Sequence changes in a nanobody modelled against a Bacillales amino acid transporter

The target was a protein from Bacillales annotated as an amino acid transporter; the sequence used may represent a single domain of it. The site considered here was built from a helix near the start of the chain, the loop that follows it, and two strands further along with their adjoining loops. The binder was a nanobody, a single antibody domain that reaches its target mainly through three variable loops (CDRs). Both chains were numbered sequentially from their first residue. The structures and the changes in binding described below were all computed by a model, and none was observed in an experiment.

Target sequence: MSFEQCQYVTSLMAKFNKTWFIAGGWAIDLFMEKETREHKDIEIAIYRKDQLNLKTYLRELDFRKVIKSEFHNWENEFLELPIHEIHATNKSNGDKIEVLLNESKDNDWEFRRDLRICSPLNSVWSYSETGIPYLNPEIVLLYKAKNTREKDHQDFITVKDHLDNKKRQWLKSALELHEPEHKWIQFLI

Starting nanobody sequence: QVQLVESGGGLVQAGGSLRLSCAASGRTFKKYLMAWFRQAPGKEREFVAAVLSAGFTFYADSVKGRFTISRDNAKNTVFLQMNSLKPEDTAVYYCAARDLRTFGLDVDAFSYWGQGTQVTVSS

Predicted complex (target, then binder):
């Protein structure tokens, strides 16, 4: 059945009472309502302010924080920028979930790499036909614009004609601010 | 707006079974996580089971393996099959609906509630 990893994470997170959503390449596929390519990892996002709620909720998993591409134990400290990536591992089977810490301020989501780029909290994620929450594709693509890999470019090509005009213009404007030389800008009319 | 009406409660001997039904009014039934809660005398209302429109289910530990939640999206109906009933299952059972843009399974996540149906399990 399609979206099995997303369904697993949704079940795991069912009782978590703070905002969370699927991020990364799986969010693209949830927007497209089909698996467009293979994905090795599953990413979710939470807001930075809720990190300790998540740690308590998933206390049976092993948490590691990522600093300069290296894994470190996450003790009881509150993680601040530039730390934005946490890995949770199920000890019994080795399954991993990547957790991305997103920024929020005054009811807005903020792009951690460029604070000029923001959106209302309620406008950055959607839910699938089956109730799975996912980060909106224009925001996923903004993250992928830094060090764009071939698979990230394929995600853009897959999605670009499915974005409505508001989403295309949002992404174009964000790239003009943050990555003004990015090749995607010319395709966002 | 959603209106929820429960039925199927009653008196049953320990070890017995009951099936609860919840009829929902409204054309947007599929946009809700549907759940059962219960409240015993003198206790707080507690989560029992929930089901998403795609059929994903969630259970409280105290009922797992004994209770089964299901939904019929075509008939706007939610069911709770309760097997192997114990005296401690005695409570008023409530049907509830949560918007998909809300998170969690706590009482305050649910915006719509039925009137409740009494289940009494005698020893």
């Amino acid at each position: 059945m399609s979206f099995e990893q997303c369904q697993y994470v949704t079940s795991l997170m069912a009782k978590f009472n703070k905002t969370w959503f699927i991020a990364g390449g799986w969010a693209i596929d949830l927007f497209m309502e089909k698996e467009t390519r293979e994905h090795k990892d599953i990413e979710i996002a939470i807001y930075r302010k809720d990190q300790l709620n998540l740690k308590t909720y998933l206390r049976e998993l092993d948490f590691r924080k990522v600093i300069k591409s290296e894994f470190h134990n996450w003790e009881n400290e509150f993680l601040e920028l530039p730390i934005h990536e946490i890995h949770a591992t199920n000890k019994s089977n080795g399954d991993k979930i990547e957790v991305l810490l997103n920024e929020s301020k005054d009811n807005d989501w903020e792009f951690r790499r460029d604070l000029r780029i923001c959106s209302p909290l309620n406008s950055v994620w959607s839910y699938s036909e089956t109730g799975i929450p996912y980060l909106n594709p224009e925001i996923v693509l903004l993250y992928k614009a830094k060090n764009t890999r071939e698979k990230d470019h394929q995600d853009f090509i897959t999605v670009k004609d499915h974005l409505d005009n508001k989403k295309r213009q949002w992404l174009k404007s964000a790239l003009e601010l943050h990555e003004p030389e990015h090749k995607w800008i010319q395709f966002l009319i | 707006q959603v209106q929820l009406v429960e039925s199927g409660g009653g008196l049953v001997q320990a070890g017995g079974s009951l099936r609860l039904s919840c009829a929902a009014s409204g054309r947007t039934f599929k946009k809700y996580l549907m759940a059962w809660f219960r409240q015993a005398p003198g206790k707080e209302r507690e989560f029992v089971a929930a089901v998403l429109s795609a059929g994903f289910t969630f259970y409280a530990d105290s009922v797992k393996g004994r209770f089964t939640i299901s939904r019929d999206n075509a008939k706007n109906t939610v069911f709770l099959q309760m097997n192997s009933l114990k005296p401690e299952d005695t409570a008023v059972y409530y049907c509830a609906a949560r918007d998909l843009r809300t998170f969690g399974l706590d009482v305050d996540a649910f915006s719509y509630w039925g009137q409740g149906t009494q289940v009494t399990v005698s020893s």

On the target, the helix contributed Gln7, Thr10, Ser11 and Ala14, and the loop after it ran from Lys15 to Trp20. The strands contributed Trp125, Ser126, Tyr127, Gly131 and Pro133, with Asn122, Glu129 and Thr130 in neighbouring loops. The surface was therefore mixed, with aromatic rings and small polar residues side by side and lysines at its edge. In the starting model, the nanobody's CDR2 lay over the helix and Thr130, through Ala54, Phe56 and Phe58. Its CDR3 covered the rest: Leu100 and Arg101 met the strands, Phe103 sat among Asn17, Lys18, Thr19, Trp20, Trp125 and Pro133, and Gly104 formed a backbone-to-backbone hydrogen bond with Phe16. Leu105 and Asp106 extended along the loop, and Phe47 of the framework lay against Lys15.

The first variant carried the mutation F56L in CDR2. It was predicted to bind better than the starting nanobody and became the parent sequence. Phe56 had rested on Gln7 of the target helix, whereas Leu56 rested on Thr10. Nearby, the side chain of the binder's Ser53 gained a hydrogen bond to the backbone of Glu129. The smaller, aliphatic leucine probably suited this patch of helix better than a broad aromatic ring.

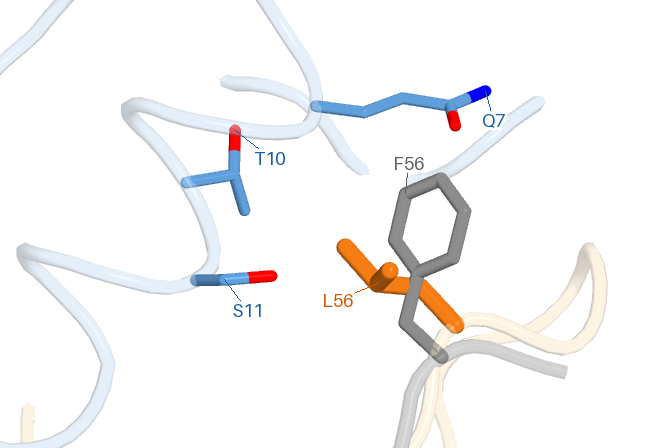
Close-up of F56L, with the old side chain in gray, the new one in orange and the target residues Gln7, Thr10 and Ser11 in blue. Each close-up shows one of several predicted models, with close polar atoms joined by dashes; only those that persist from model to model count as bonds in the text.

The mutation S111A was then made near the end of CDR3. Predicted affinity was essentially unchanged, and the parent sequence was kept. Ser111 had no steady contact with the target, and neither did Ala111. Removing a hydroxyl group that did not face the target would be expected to matter little at the interface.

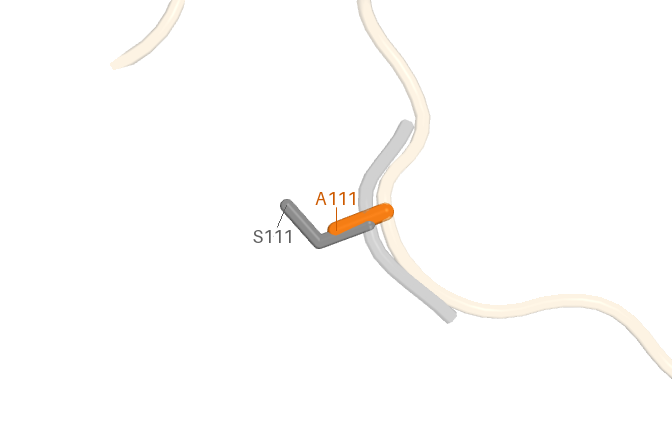
Close-up of S111A, where no target residue is close enough to be drawn.

The next variant, F103Q, altered the residue of CDR3 with the most target contacts. Predicted affinity fell sharply, and the mutation was not carried forward. Phe103 had been surrounded by Asn17, Lys18, Thr19, Trp20, Trp125 and Pro133 of the target. With Gln103 the model could not settle on a reliable placement of the complex, so no replacement contacts can be described. A likely reason is that glutamine, polar and without a ring, was a poor substitute for phenylalanine beside two tryptophans and a proline.

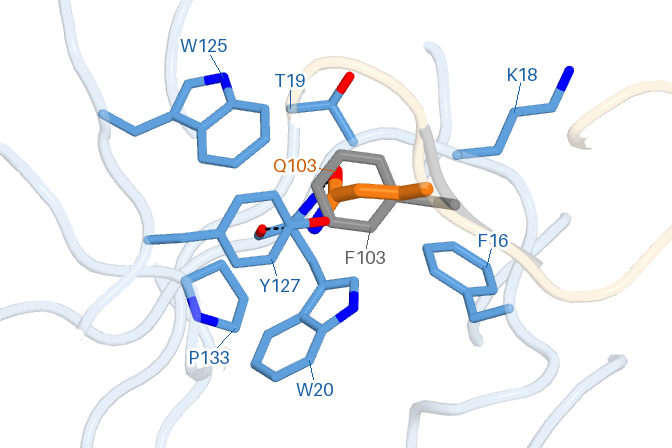
Close-up of F103Q, with the target residues Phe16, Lys18, Thr19, Trp20, Trp125, Tyr127 and Pro133.

Three mutations were combined in the variant S53P + T57A + T102V, two in CDR2 and one in CDR3. It was predicted to bind better, and all three were carried into a new parent sequence. The hydrogen bond from Ser53 to the backbone of Glu129 was lost, and Pro53 made only slight contact with Glu129, Thr130 and Gly131. Positions 57 and 102 had no steady target contact before or after. Phe47 of the binder again lay against Lys15, a contact missing from the previous parent. These changes do not clearly explain the gain, and because the three mutations came together, none can be credited with it.

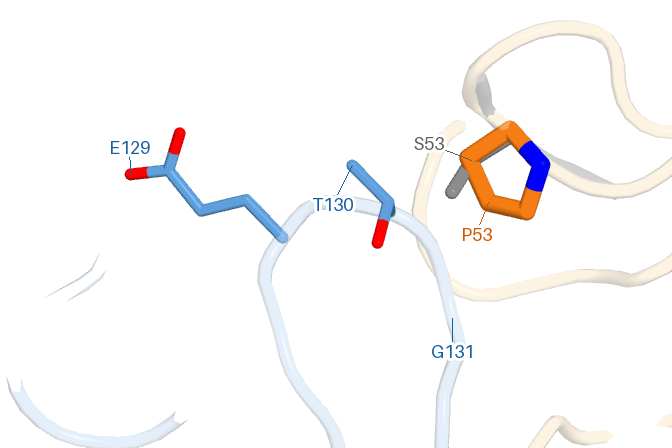
Close-up of S53P, with the target residues Glu129, Thr130 and Gly131.

The variant L52S + F103R + L105I changed one residue of CDR2 and two of CDR3. It was predicted to bind far worse, and the parent sequence stayed as it was. In the parent, Leu52 lay against Gly131, Phe103 occupied its largely aromatic surroundings, and Leu105 touched Ala14 and Lys15. None of the three replacements could be placed with confidence. The variant put a polar residue, a charged residue and a reshaped aliphatic one into the interface at once, and the loss cannot be divided among them. Arginine at position 103 may have contributed, since it exchanged a ring for a positive charge close to Lys18.

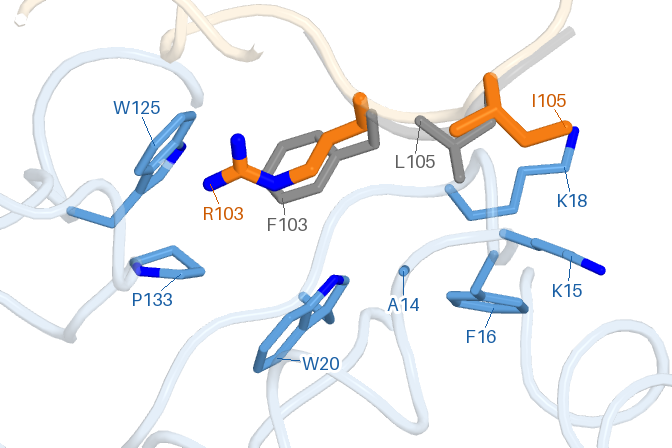
Close-up of F103R + L105I, with the target residues Ala14, Lys15, Phe16, Lys18, Trp20, Trp125 and Pro133.

In L52Y + L56K + G104A, two CDR2 leucines and a CDR3 glycine were replaced together. Predicted affinity again fell steeply, and none of the mutations was kept. Leu52 had been in contact with Gly131, and Leu56 by this stage touched both Gln7 and Thr10. Gly104 had held its backbone hydrogen bond with Phe16. The model gave no dependable arrangement for the new residues. Larger side chains at all three positions may have disturbed a close fit, but the variant does not show which of them mattered.

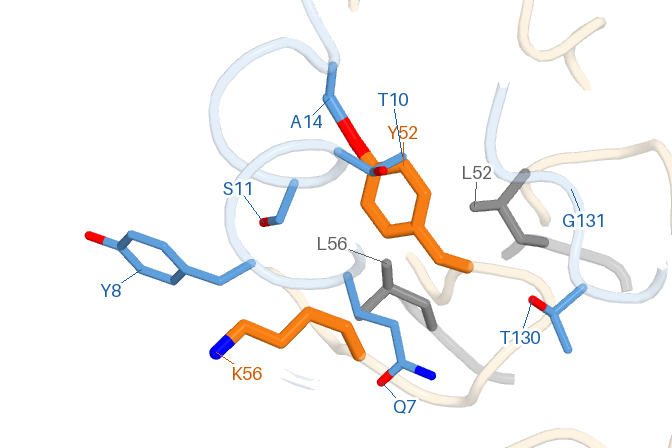
Close-up of L52Y + L56K, with the target residues Gln7, Tyr8, Thr10, Ser11, Ala14, Thr130 and Gly131.

Position 103 was revisited with F103W, which exchanged one aromatic residue for a larger one. The variant was predicted to bind worse, and Phe103 was retained. Trp103 kept every target contact that Phe103 had made and added a hydrogen bond to Thr19. However, the neighbouring Arg101 lost its hydrogen bond to the backbone of Trp125. The greater size of tryptophan probably strained the surrounding loop, at a cost that the added hydrogen bond did not repay.

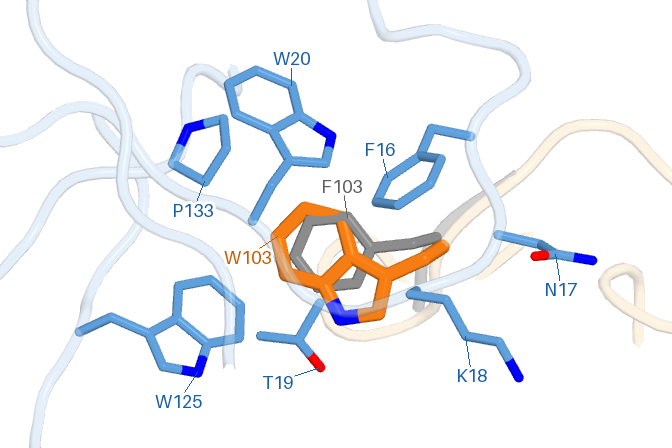
Close-up of F103W, with the target residues Phe16, Asn17, Lys18, Thr19, Trp20, Trp125 and Pro133.

The variant L52F + L100Y + D106S again mixed CDR2 and CDR3. Its predicted affinity was far below that of the parent sequence, which was left unchanged. Leu52 had lain against Gly131, and Leu100 against Tyr127 and Gly131, while Asp106 was only marginally in contact with Asn17. No trustworthy pose was obtained for the triple variant. Two leucines that shared Gly131 had become bulkier aromatic residues, and crowding there is a plausible cause, although no single mutation was isolated.

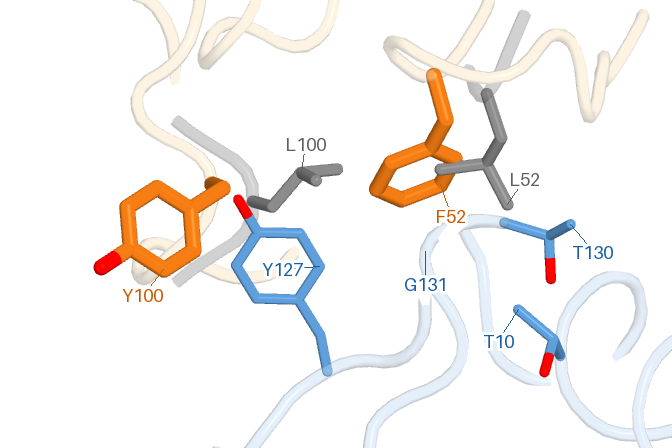
Close-up of L52F + L100Y, with the target residues Thr10, Tyr127, Thr130 and Gly131.

The mutation A54G removed a single methyl group from CDR2. The variant was predicted to bind better and became the new parent sequence. Ala54 had touched Thr130 through its side chain, whereas Gly54 formed a backbone-to-backbone hydrogen bond with the same residue. The adjacent Pro53, previously at the margin, now lay firmly against Thr130 and Gly131. The absence of a side chain probably allowed this part of the loop to come closer to the target.

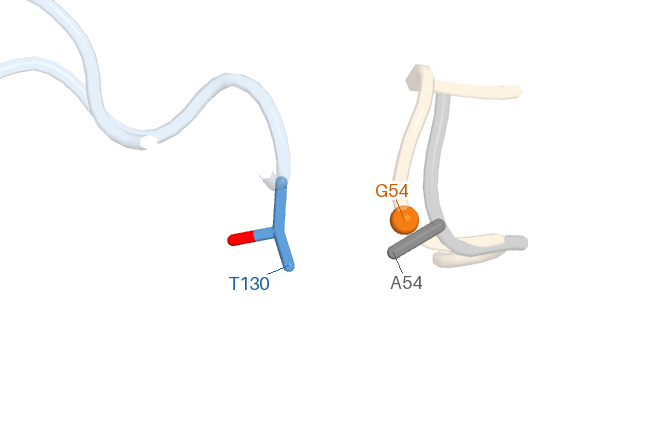
Close-up of A54G, with the target residue Thr130.

The same position was changed again in G54D. Predicted affinity dropped by a large margin, and Gly54 was kept. The parent's backbone hydrogen bond with Thr130 could not be confirmed in the variant, because the model found no reliable pose. Aspartate brought both bulk and a negative charge to a tightly approached spot near Glu129, which is itself negative, and this probably made it unfavourable.

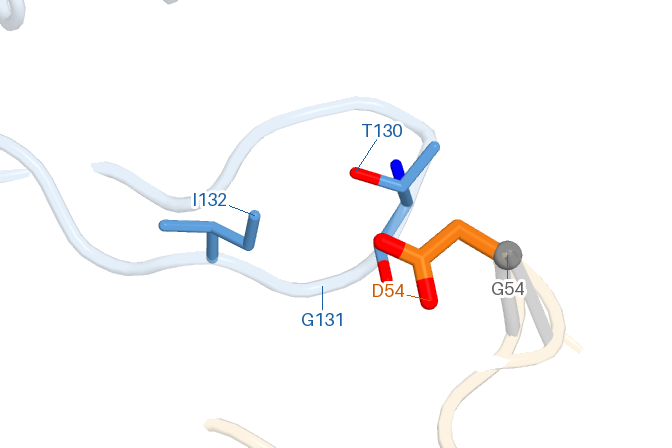
Close-up of G54D, laid onto the pose of the earlier design, with the target residues Thr130, Gly131 and Ile132.

In CDR3, G104E replaced the other glycine that met the target through its backbone. It was predicted to bind far worse, and the parent sequence was retained. Gly104 had paired with the backbone of Phe16, and no confident position was found for Glu104. A negative charge might have been expected to suit a loop containing Lys15 and Lys18, so the bulk of the new side chain is the likelier problem.

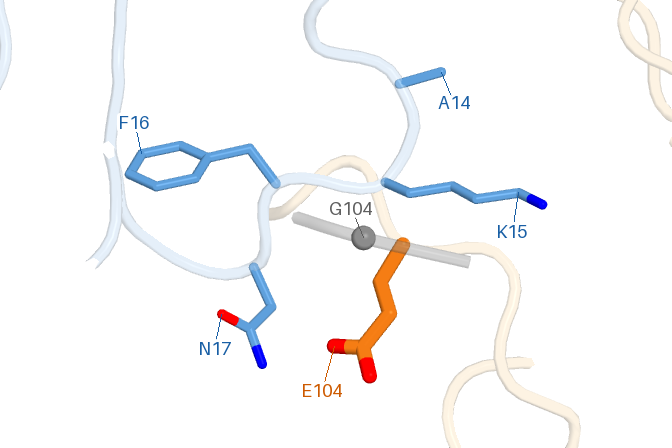
Close-up of G104E, with the target residues Ala14, Lys15, Phe16 and Asn17.

The variant F58I + L100M + F103D changed three contact residues together. Predicted affinity fell greatly, and none of the three was adopted. Phe58 had touched Thr10, Ser11 and Ala14, but Ile58 reached only Ala14. Met100 preserved the contacts of Leu100 with Tyr127 and Gly131. Asp103 stayed beside Asn17 and Lys18 but lost Thr19, Trp20, Trp125 and Pro133. The contacts were thus most depleted at position 103, where a small charged residue could not replace an aromatic ring, although the combination leaves the share of each mutation uncertain.

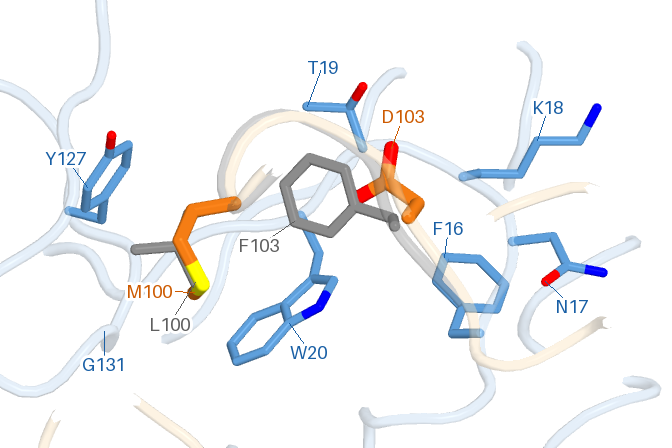
Close-up of L100M + F103D, with the target residues Phe16, Asn17, Lys18, Thr19, Trp20, Tyr127 and Gly131.

With R101Y, a charged CDR3 residue became an aromatic one. Predicted affinity hardly moved, and Arg101 remained in the parent sequence. The arginine side chain had made hydrogen bonds to the backbone of Asn122 and Trp125 while also lying against Trp125 and Tyr127. Tyr101 gave up both hydrogen bonds but kept the contacts with the two aromatic residues. Aromatic packing may have compensated for the lost polar interactions.

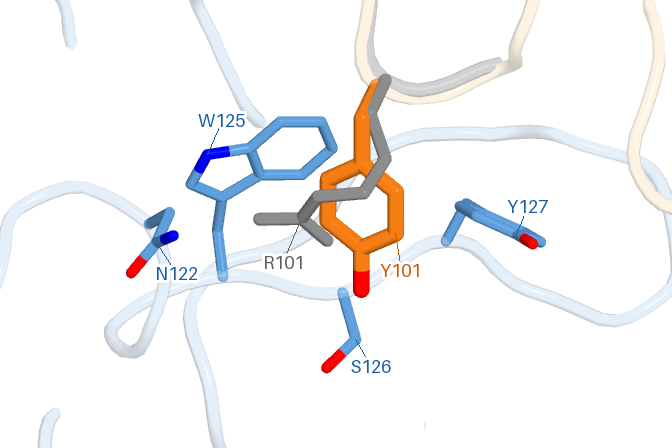
Close-up of R101Y, with the target residues Asn122, Trp125, Ser126 and Tyr127.

The mutation F58Q placed a polar side chain over the target helix. The model predicted about the same affinity, so the parent sequence did not change. Phe58 had covered Thr10, Ser11 and Ala14. Gln58 lost Thr10 but still touched Ser11 and Ala14, and it gained a hydrogen bond to Ser11. That bond perhaps offset the smaller area of contact.

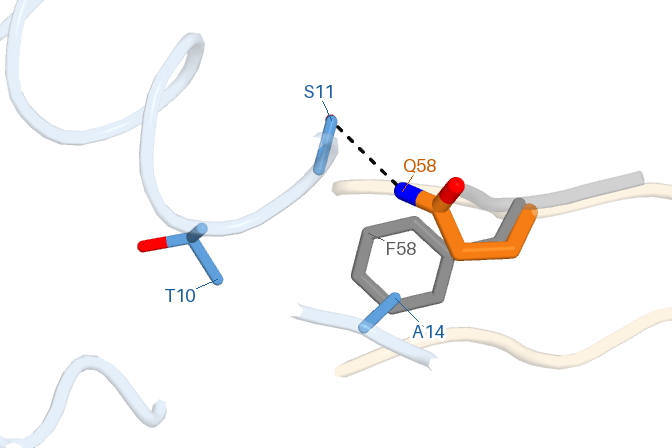
Close-up of F58Q, with the target residues Thr10, Ser11 and Ala14.

F103R was next examined on its own. It was predicted to bind worse, and phenylalanine was kept. Arg103 retained contact with Asn17, Lys18, Trp20, Trp125 and Pro133, lost Thr19, and formed a hydrogen bond to the backbone of Trp20. The positive charge beside Lys18 and the missing ring probably outweighed that bond. The fall was smaller than when F103R had accompanied L52S and L105I, although the parent sequence had also changed in the meantime.

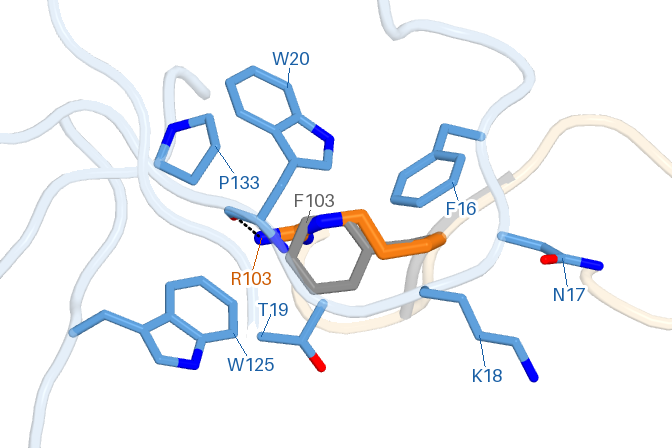
Close-up of F103R, with the target residues Phe16, Asn17, Lys18, Thr19, Trp20, Trp125 and Pro133.

The variant R101P + G104F + D106T altered three positions in CDR3. Its predicted affinity was very much lower, and the parent sequence stood. Arg101 had supplied hydrogen bonds to the backbone of Asn122 and Trp125, Gly104 its backbone bond with Phe16, and Asp106 little more than a marginal contact with Asn17. The complex could not be modelled with confidence. A rigid proline and a bulky phenylalanine in one short loop could well have disrupted its shape, but their effects were not separated.

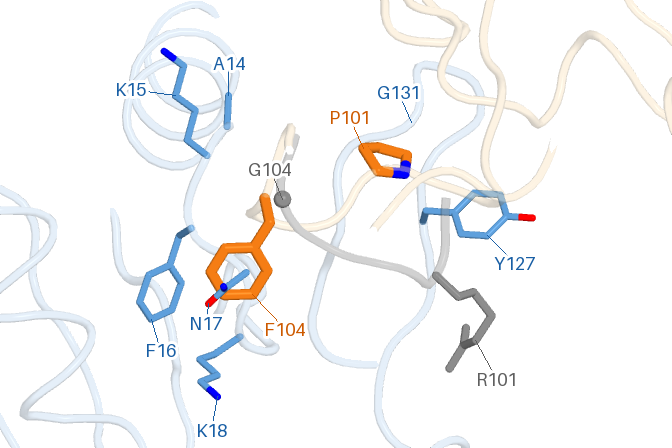
Close-up of R101P + G104F, laid onto the pose of the earlier design, with the target residues Ala14, Lys15, Phe16, Asn17, Lys18, Tyr127 and Gly131.

The variant G54F put a large aromatic residue at the CDR2 glycine. It was predicted to bind worse, and Gly54 was retained. Phe54 lay against Glu129 and Thr130, but the backbone hydrogen bond with Thr130 disappeared, as did the contacts of Pro53 with Thr130 and Gly131. Elsewhere, Asp106 gained a hydrogen bond to Asn17. The bulk of the ring probably held the loop away from the strand, so that one new contact surface replaced several closer ones.

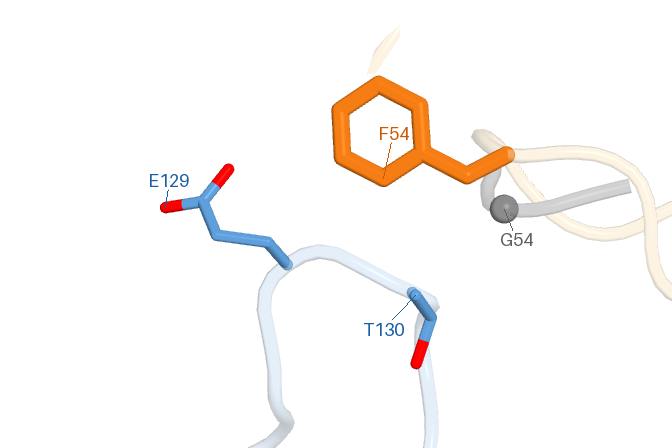
Close-up of G54F, with the target residues Glu129 and Thr130.

The best design overall was therefore the parent sequence that carried F56L, S53P, T57A, T102V and A54G. It was predicted to bind far better than the starting nanobody, and its modelled interface was confident.

Final nanobody sequence: QVQLVESGGGLVQAGGSLRLSCAASGRTFKKYLMAWFRQAPGKEREFVAAVLPGGLAFYADSVKGRFTISRDNAKNTVFLQMNSLKPEDTAVYYCAARDLRVFGLDVDAFSYWGQGTQVTVSS

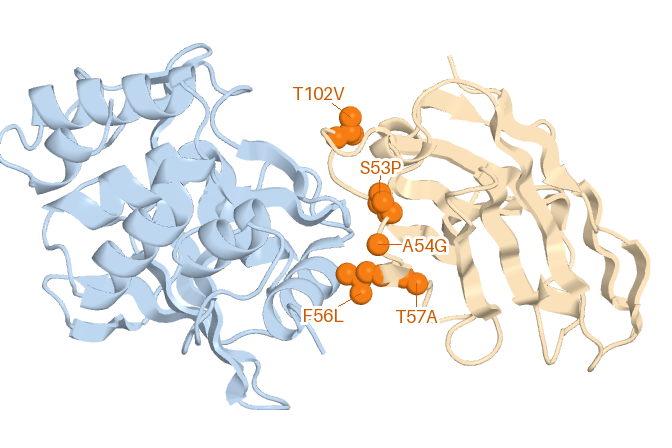
The whole final complex, with the target in pale blue, the binder in pale orange and the side chains that differ from the start shown as orange spheres.

Taken together, the predictions favoured a binder that filled the target's aromatic corner with a ring of moderate size and approached its backbone closely elsewhere. Position 103 carried the first task. Phenylalanine was preferred there, since glutamine, arginine and tryptophan each lowered predicted affinity when tested alone, even where new hydrogen bonds formed. Positions 54 and 104 carried the second. Glycine was favoured at 54 over alanine, aspartate and phenylalanine, and at 104 over glutamate; alanine and phenylalanine at 104 failed only in combinations, so their own effects remain open.

Over the target helix, leucine was favoured over phenylalanine at position 56, while lysine there was tried only within an unsuccessful combination. Position 58 was more tolerant, accepting phenylalanine or glutamine. Position 101 accepted arginine or tyrosine, which suggests that contact with Trp125 and Tyr127 mattered more than any particular hydrogen bond. Leucines at 52, 100 and 105 are reasonable to keep, because they touched the target and every variant that replaced them did worse, but none was tested alone. Proline at 53 belonged to a successful combination and made firmer contact once Gly54 was present, though its separate value is unknown. The predictions therefore advise against bulk or charge where the backbones meet, against replacing Phe103, and against judging a mutation by an added hydrogen bond alone.